# An antibody Fv against ribosomal protein uL18

The target was uL18, a protein of the large ribosomal subunit of Synechococcus sp. Its site comprised a sheet with exposed hydrophobic side chains, an adjoining loop, and a helical stretch rich in basic residues.

Target sequence: MKTSRKITTQRRHRRIRRKVFGTAERPRLAVFRSHRHIYAQVIDDVAQHTLASASTLDRELREKFKETGTATQEAAALVGRSVAERALQMGISRVVFDRGGKLYHGRVQALAEAAREAGLQF

Starting Fv: VH: QVQLVQSGAEVKKPGASVKVSCKGSGYTDDYIFIHWVRQAPGQRLEWIGEIILNFPFIKYNQKFKGRVTLTVDISASTAYMELSSLRSEDTAVYYCARNLDDDEPLPLAIWGQGTLVTVSS VL: DVVMTQSPLSLPVTPGEPASISCRSSQSLEFYKGEQYLNWYLQKPGQSPQLLIYGASNRASGVPDRFSGSGSGTDFTLKISRVEAEDVGVYYCMQSYDRPYTFGQGTKVEIK

Backbone model:
């Protein structure tokens, strides 16, 4: 049941999150995966400020998403590459990965691997 | 069953800030987007921005970037919109709204009752 | 920004007769596998907007079947097969294809 799984994920995320914390020098790469989309943010938790972001809602990749869909590993890789490129342009190369209580699998893994291939260290 | 209840009407002077609250039942349910929309007298609806509960995703309409701040207090099941440097043209009814499903097939499906913000000199 | 243009802006109707509202977008709202990111709302007097139609043609829960939506790409239509007194208010189309979300000017439907 989706609601039950979401509740369990939230409780697990709360307990783990106090250990995944981003700073200006090593921000947190946070991933959120929904039924239809995937989102990535590079966050300075001290300033509570997003330094770079990408998602399957991005207009710049819209033509590619029309071909791949938004709920696929290929789309997740595009998001991972995009957020990494944007972070690097902001001078950020080192991050702490926060998978948000999701398993390192499927779309989350594809995003992370593409971000590493694009140059982010984590 | 899902309701969004907003804070009451506000009267502000130019240059002040206003913070409108939006309390919902079930904010602990994941994957909820809270959007903010305003409607000035005689004008069309205007999207201000969105925030995801339990994930620090915020998107602002560029028109308001620099003057608007969206936040969420999960423990209070409340979202907030703060608009600074108010001008008379910011006089409007401000709404919060949310999607019913994870994402976009049912955008802005549930609306708060609206909060009138009046900016007068 | 995507510009949404409605016509007519004022629509006096006689109860029991059909009504039709047009919405045109400045760019295609079609996405993966033909999904249309066009939505319709009704704002009754003194009320918040309420969702009528999503994805161009899907009725939201509880919306009477006299409301139907159609169209694709840049041209969309909302039809009311037989207008009832409770249908008065302002109808808005809204695109959810690209941020910022943008609304049409509104079409005021009123009993003549």
């Amino acid at each position: 049941m989706k609601t039950s799984r979401k509740i369990t994920t939230q409780r697990r995320h709360r307990r783990i999150r106090r250990k995944v914390f981003g700073t200006a020098e090593r921000p947190r790469l946070a991933v959120f995966r929904s039924h239809r989309h995937i989102y990535a943010q590079v966050i300075d938790d001290v300033a509570q400020h997003t330094l770079a972001s990408a998602s399957t809602l991005d207009r710049e990749l819209r033509e590619k998403f029309k071909e791949t869909g938004t709920a696929t590993q290929e789309a997740a890789a595009l998001v991972g590459r995009s957020v990494a490129e944007r972070a690097l342009q902001m001078g950020i190369s080192r991050v702490v990965f926060d998978r948000g209580g999701k398993l390192y699998h499927g779309r989350v893994q594809a995003l992370a691997e593409a971000a590493r291939e694009a140059g982010l260290q984590f | 069953q899902v309701q969004l209840v907003q804070s009451g009407a506000e009267v502000k002077k130019p240059g002040a800030s206003v913070k409108v609250s939006c309390k919902g039942s079930g904010y602990t349910d994941d994957y909820i987007f809270i959007h903010w929309v305003r409607q000035a007298p005689g004008q069309r609806l205007e999207w201000i921005g969105e925030i995801i509960l339990n994930f620090p995703f915020i998107k602002y309409n560029q028109k308001f970037k620099g003057r608007v701040t969206l936040t969420v207090d999960i423990s209070a099941s409340t979202a907030y919109m703060e608009l600074s440097s108010l001008r008379s043209e910011d006089t409007a009814v401000y709404y919060c709204a949310r999607n019913l499903d994870d994402d976009e097939p049912l955008p802005l499906a549930i609306w708060g009752q609206g909060t009138l913000v009046t900016v007068s000199s | 920004d995507v510009v949404m243009t409605q016509s007519p802006l004022s629509l006096p109707v006689t109860p029991g007769e059909p009504a039709s509202i047009s919405c045109r977008s400045s760019q295609s709202l079609e996405f993966y596998k033909g999904e249309q990111y066009l939505n319709w709302y009704l704002q009754k007097p003194g009320q918040s907007p309420q969702l009528l139609i999503y994805g161009a043609s899907n009725r939201a829960s509880g919306v009477p079947d006299r409301f139907s939506g159609s169209g694709s790409g840049t041209d969309f239509t909302l039809k009311i097969s037989r207008v009832e007194a409770e249908d008065v208010g302002v109808y808005y189309c809204m695109q959810s294809y690209d941020r910022p979300y943008t609304f049409g000017q509104g079409t005021k439907v009123e009993i003549k």

Numbering is sequential along each chain. At the start, heavy-chain CDR-H2 covered the sheet around target F32 and Y39, CDR-H3 met the loop at target R36, and the light chain lay along target R59 to T70. All structures and outcomes here came from computation, and no affinity was measured.

## The heavy-chain rim and the sheet

Round 1 made heavy-chain D30N, and predicted affinity rose. The aspartate had touched and hydrogen-bonded to target Q10, whereas the asparagine had no steady partner. Heavy-chain F57 gained packing against target L57, but the local contacts did not explain the improvement. This design became the current lead.

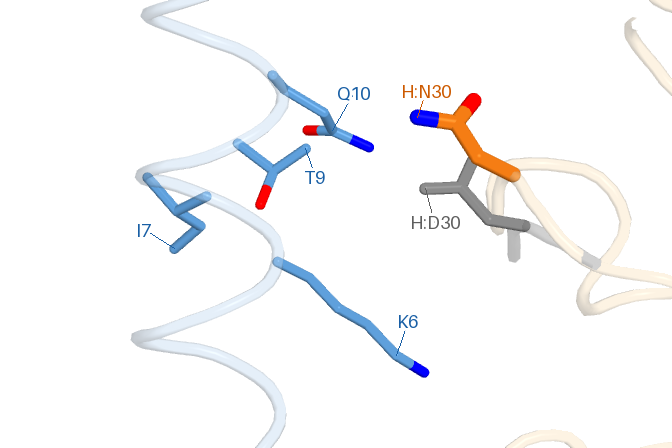
Heavy-chain D30N near target K6, I7, T9 and Q10, with the old side chain gray, the new one orange and target residues blue. Dashes in these pictures mark polar contacts in a single prediction; the description keeps to bonds found in a majority of the models.

Round 2 combined heavy-chain L53W, E104D and P105L with light-chain R99E, and was predicted to weaken binding greatly. No reliable pose emerged. Previously, heavy-chain E104 and P105 had rested against target R36, and light-chain R99 had contacted target L57 and R59. No single edit could be blamed.

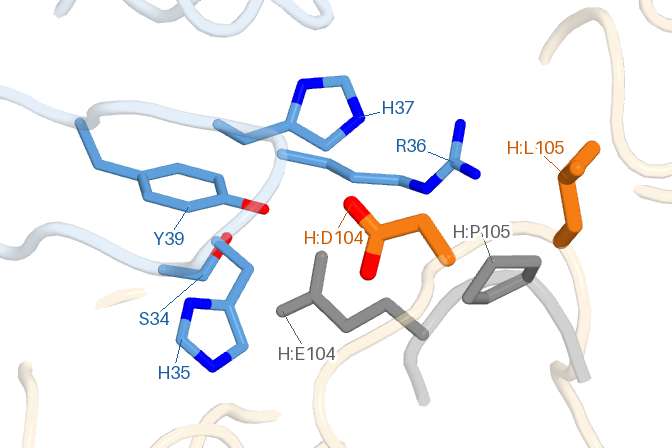
Heavy-chain E104D and P105L beside target S34 to H37 and Y39.

In round 3, heavy-chain F33I left predicted affinity about unchanged. The smaller side chain kept target F32 but lost Y39, suggesting that an aromatic ring was dispensable here. The current lead stayed.

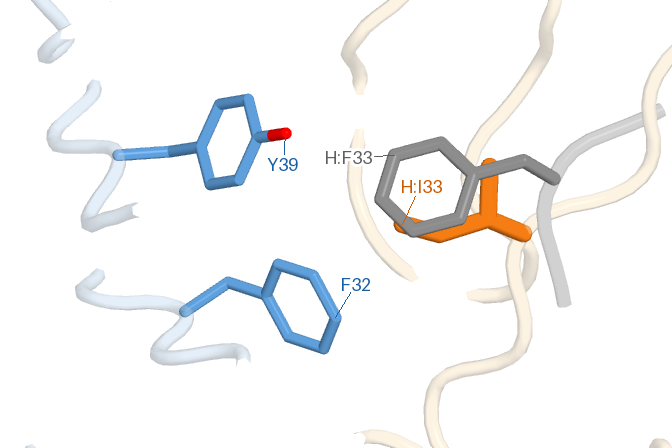
Heavy-chain F33I with target F32 and Y39.

## CDR-H3, the light chain and the basic surface

Round 4 tried heavy-chain F33I and D103S with light-chain Y97D, and came out level in the prediction. Light-chain D97 traded a hydrogen bond to target K66 for salt bridges to R36 and R62. Other binder contacts with target R36 disappeared, possibly cancelling the benefit. The edits were not kept.

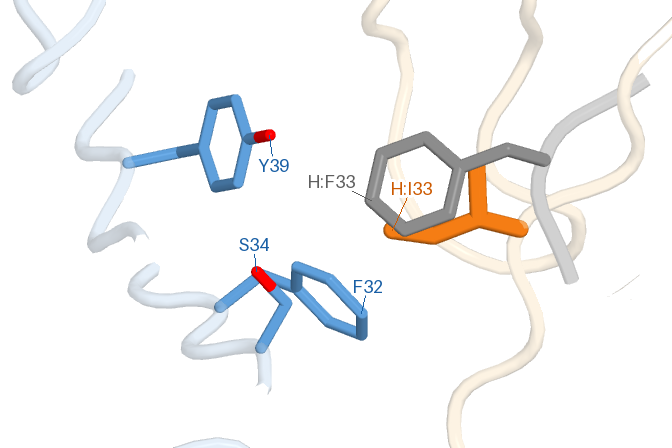
Heavy-chain F33I near target F32, S34 and Y39.

Round 5 joined heavy-chain F33I, P105D and L106D to light-chain Y97D, and was predicted to strengthen binding. Light-chain D97 again paired with target R36 and R62, while heavy-chain position 105 moved from target R36 to H35. In a shifted pose, heavy-chain D102 bonded to the backbone of target H35 and paired with target K102, and heavy-chain D103 paired with target R5. Added acidity plausibly suited this basic surface, although heavy-chain D106 had no steady partner. All four edits entered the current lead.

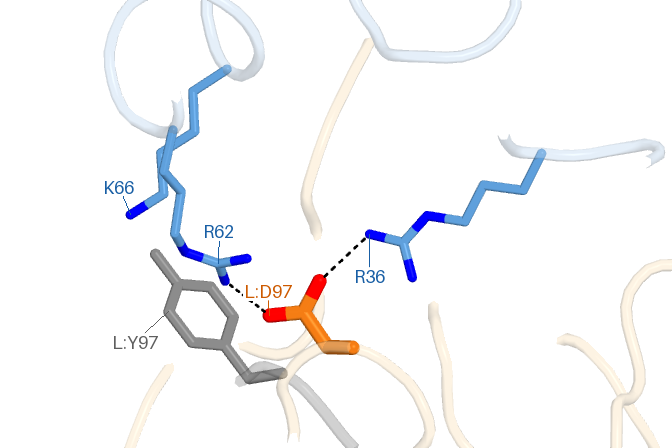
Light-chain Y97D with target R36, R62 and K66.

With heavy-chain L53W, I58P, L100H and D105F in round 6, predicted affinity fell. Heavy-chain D105 had lain against target H35, but the phenylalanine only grazed R36. The other edited positions made no steady contact. The pose moved, and CDR-H2 lost its packing against target I43 and L57.

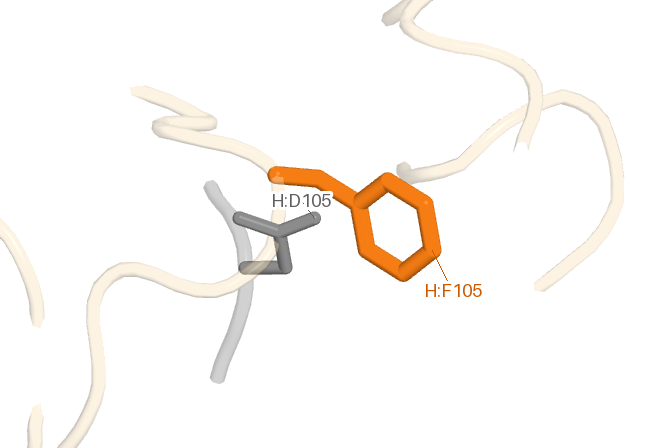
Heavy-chain D105F, with the old binder laid onto the new pose and no target residue close enough to draw.

Round 7, comprising heavy-chain L53W and D103S with light-chain Y32S, came out far behind in the prediction. The light-chain tyrosine had spread across target E67, T68, G69 and T72, whereas serine reached only K66. Heavy-chain position 103 lost its bonds to target R5 and H35 as the pose shifted. Both losses may have contributed.

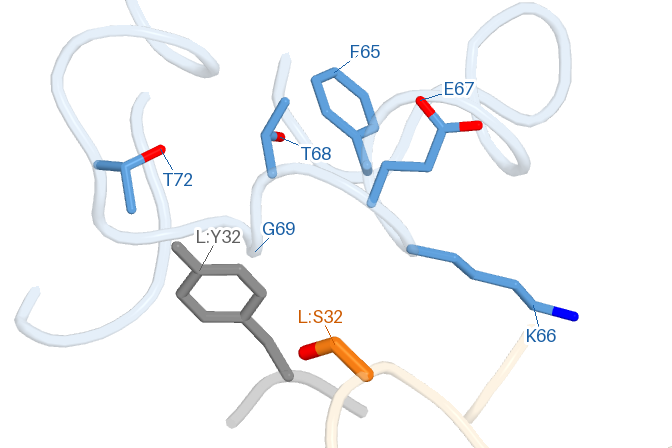
Light-chain Y32S beside target F65 to G69 and T72.

Round 8 tested heavy-chain D103S alone, which was predicted to be harmful. A salt bridge to target R5 and a hydrogen bond to H35 gave way to faint contact with H35 and R36. The pose shifted and salt bridges elsewhere broke, suggesting that the negative charge had helped position CDR-H3.

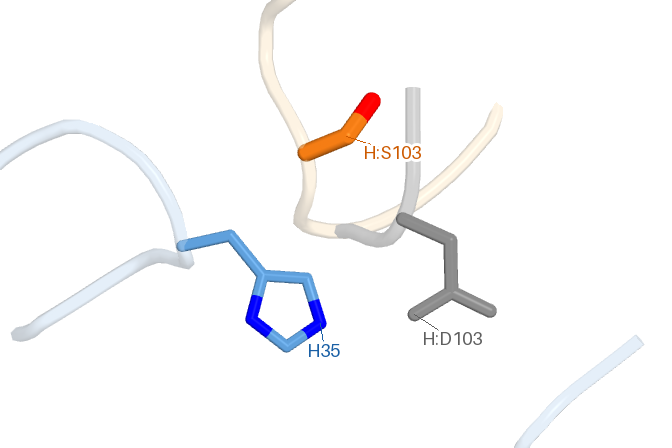
Heavy-chain D103S near target H35, with the old binder laid onto the new pose.

Round 9 introduced heavy-chain N30D, E104D and D105R, and came out ahead in the prediction. Where heavy-chain E104 had brushed target H35, the shorter aspartate hydrogen-bonded to target S34 and the R36 backbone. That closer fit may have outweighed lost salt bridges to target R5 and K102, though the edit was not isolated. Heavy-chain R105 still touched target H35, and the restored heavy-chain D30 made only glancing contacts. This became the current lead.

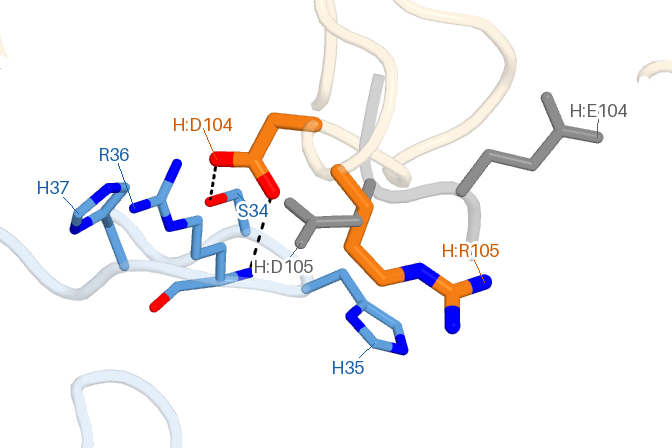
Heavy-chain E104D and D105R beside target S34 to H37, with the old binder laid onto the new pose.

Heavy-chain L53P and R105E with light-chain E30V, in round 10, were predicted to weaken binding. Heavy-chain E105 formed hydrogen bonds along target S34 to R36, but heavy-chain D104 lost its bond to target S34, and heavy-chain D102 its bond to target H35. The glutamate may have competed with its neighbours. Neither of the other edited positions contacted the target steadily.

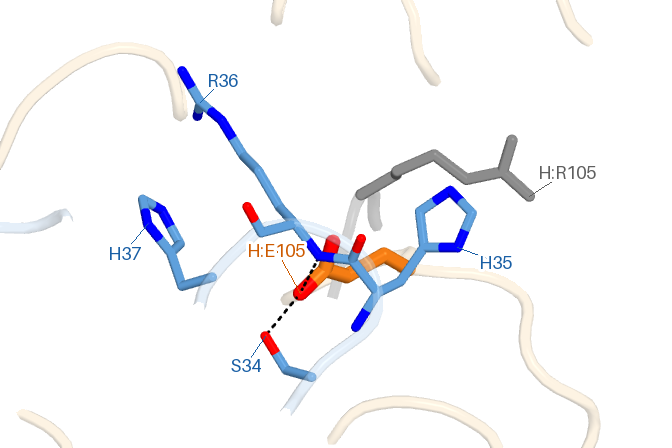
Heavy-chain R105E along target S34 to H37, with the old binder laid onto the new pose.

Round 11 brought heavy-chain L53W, R105L and P107A together with light-chain R99E, and predicted affinity fell sharply. Light-chain R99 had sat near target R36, so reversing its charge might have looked attractive, but it had also contacted target L57 and R59. The complex could not be placed with confidence, leaving no new contacts to interpret.

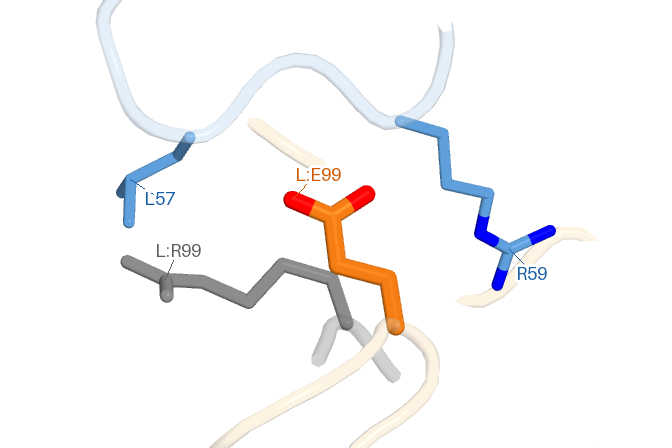
Light-chain R99E near target L57 and R59, with the old binder laid onto the new pose.

## CDR-H2 on the sheet

Round 12 made heavy-chain D30F, I52F, P56S and D102S, a set predicted to be very harmful. Heavy-chain F52 kept target F32 and Y39, and both serines kept their backbone hydrogen bonds. However, the proline's packing against target Q41 and I43 vanished, and heavy-chain I33 lost target F32 as heavy-chain F30 and Y31 settled against it. Crowding by the new rings was one possible cause.

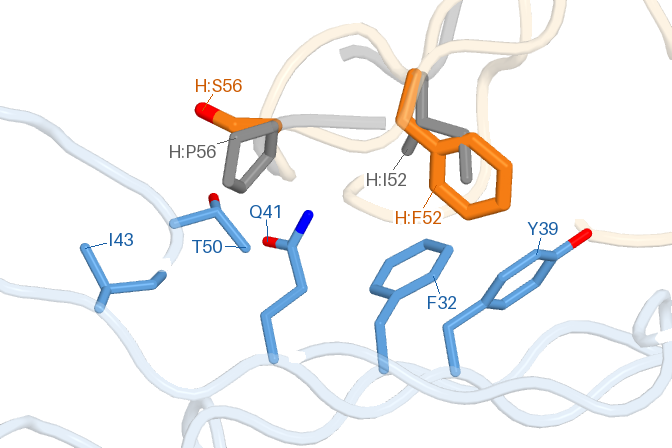
Heavy-chain P56S and I52F with target F32, Y39, Q41, I43 and T50.

In round 13, heavy-chain D30S, L53S and P56G were predicted to be harmless but brought no gain. Glycine gave up the proline's packing and its hydrogen bond to target Q41, while the backbone of heavy-chain F55 acquired a bond to that residue, perhaps compensating. The current lead was retained.

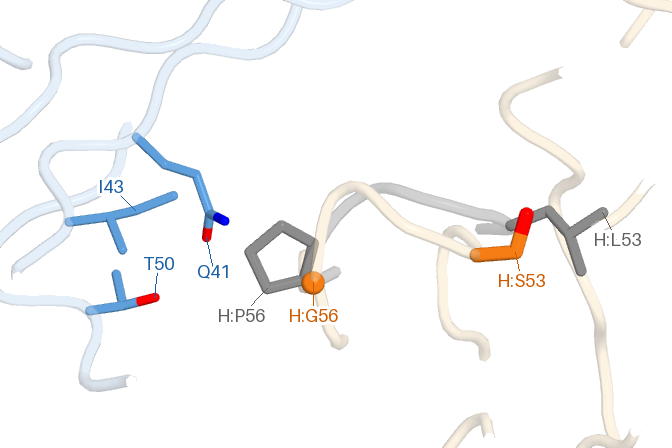
Heavy-chain P56G and L53S near target Q41, I43 and T50.

## The helical stretch and the neighbouring loop

Round 14 paired heavy-chain L53W and D106F with light-chain D97Y and R99I, and predicted affinity dropped steeply. Light-chain position 97 lost its salt bridge to target R62 while gaining a hydrogen bond to E63, and light-chain I99 touched only target R59. The shifted pose also cost heavy-chain packing against target V31 and F32. Removing two acids may have suited the basic surface poorly.

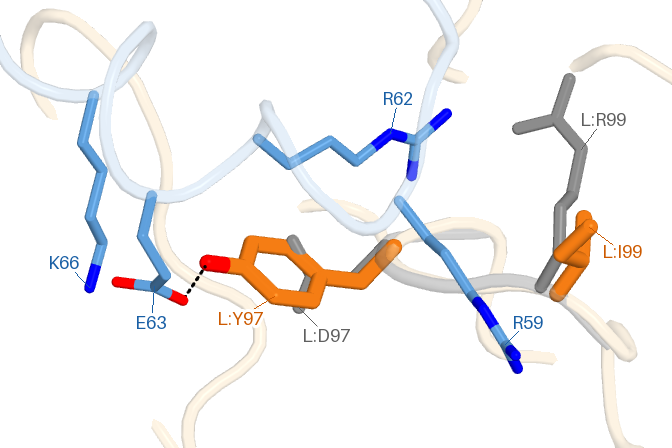
Light-chain D97Y and R99I near target R59, R62, E63 and K66, with the old binder laid onto the new pose.

Light-chain Y32Q, in round 15, came out slightly behind in the prediction. Glutamine kept target G69 and hydrogen-bonded to the T68 backbone, apparently recovering only part of what the ring's broader packing had supplied.

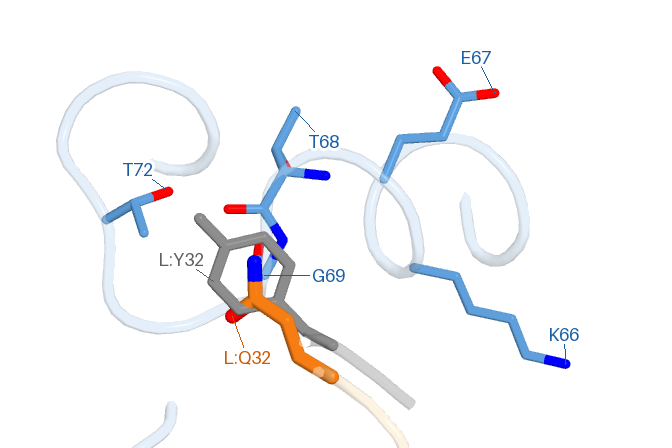
Light-chain Y32Q beside target K66 to G69 and T72.

Round 16 made heavy-chain D103Q, which was predicted to weaken binding. The aspartate had scarcely reached target H35, whereas glutamine bonded to its backbone and touched target S34. Yet the pose shifted, and light-chain F31 lost target R62 and F65. As with serine, the missing charge may have mattered more than direct contact.

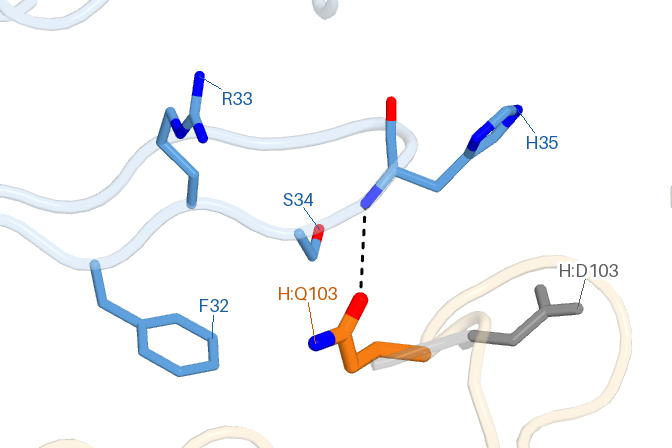
Heavy-chain D103Q near target F32 to H35, with the old binder laid onto the new pose.

## The whole interface

The best design came from round 9 and stood far ahead of the start in the prediction. It carried heavy-chain F33I, E104D, P105R and L106D, plus light-chain Y97D.

Final Fv: VH: QVQLVQSGAEVKKPGASVKVSCKGSGYTDDYIIIHWVRQAPGQRLEWIGEIILNFPFIKYNQKFKGRVTLTVDISASTAYMELSSLRSEDTAVYYCARNLDDDDRDPLAIWGQGTLVTVSS VL: DVVMTQSPLSLPVTPGEPASISCRSSQSLEFYKGEQYLNWYLQKPGQSPQLLIYGASNRASGVPDRFSGSGSGTDFTLKISRVEAEDVGVYYCMQSDDRPYTFGQGTKVEIK

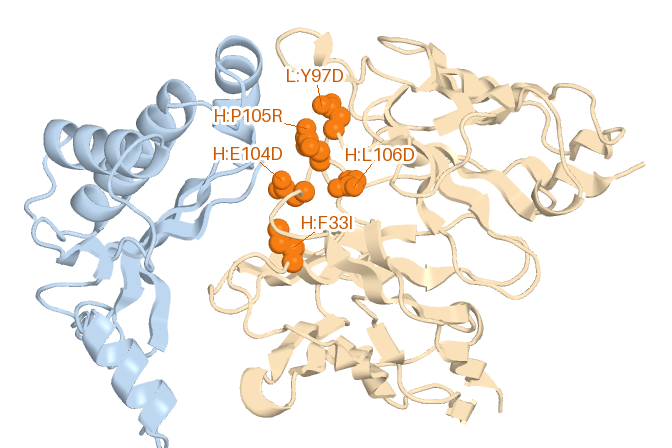
The final complex, with the target pale blue, the binder pale orange and side chains that differ from the start as orange spheres.

The predictions favored a hydrophobic patch over target F32 and Y39, supplied by heavy-chain I33, I52, F55 and F57, although the last two were never varied. At the helical stretch, they favored a design with aromatic light-chain F31 and Y32, and acidic light-chain D97 and D98 facing the target's arginines. Of these, only Y32 was tested alone. At target S34 to R36, they favored an aspartate-rich CDR-H3, with heavy-chain D102 and D104 making hydrogen bonds and heavy-chain D103 keeping its charge.

The predictions disfavored neutral replacements for heavy-chain D103 and loss of the light-chain Y32 ring. Every design with heavy-chain L53W or a replacement for light-chain R99 also fell behind, so both warrant caution, although neither change was isolated.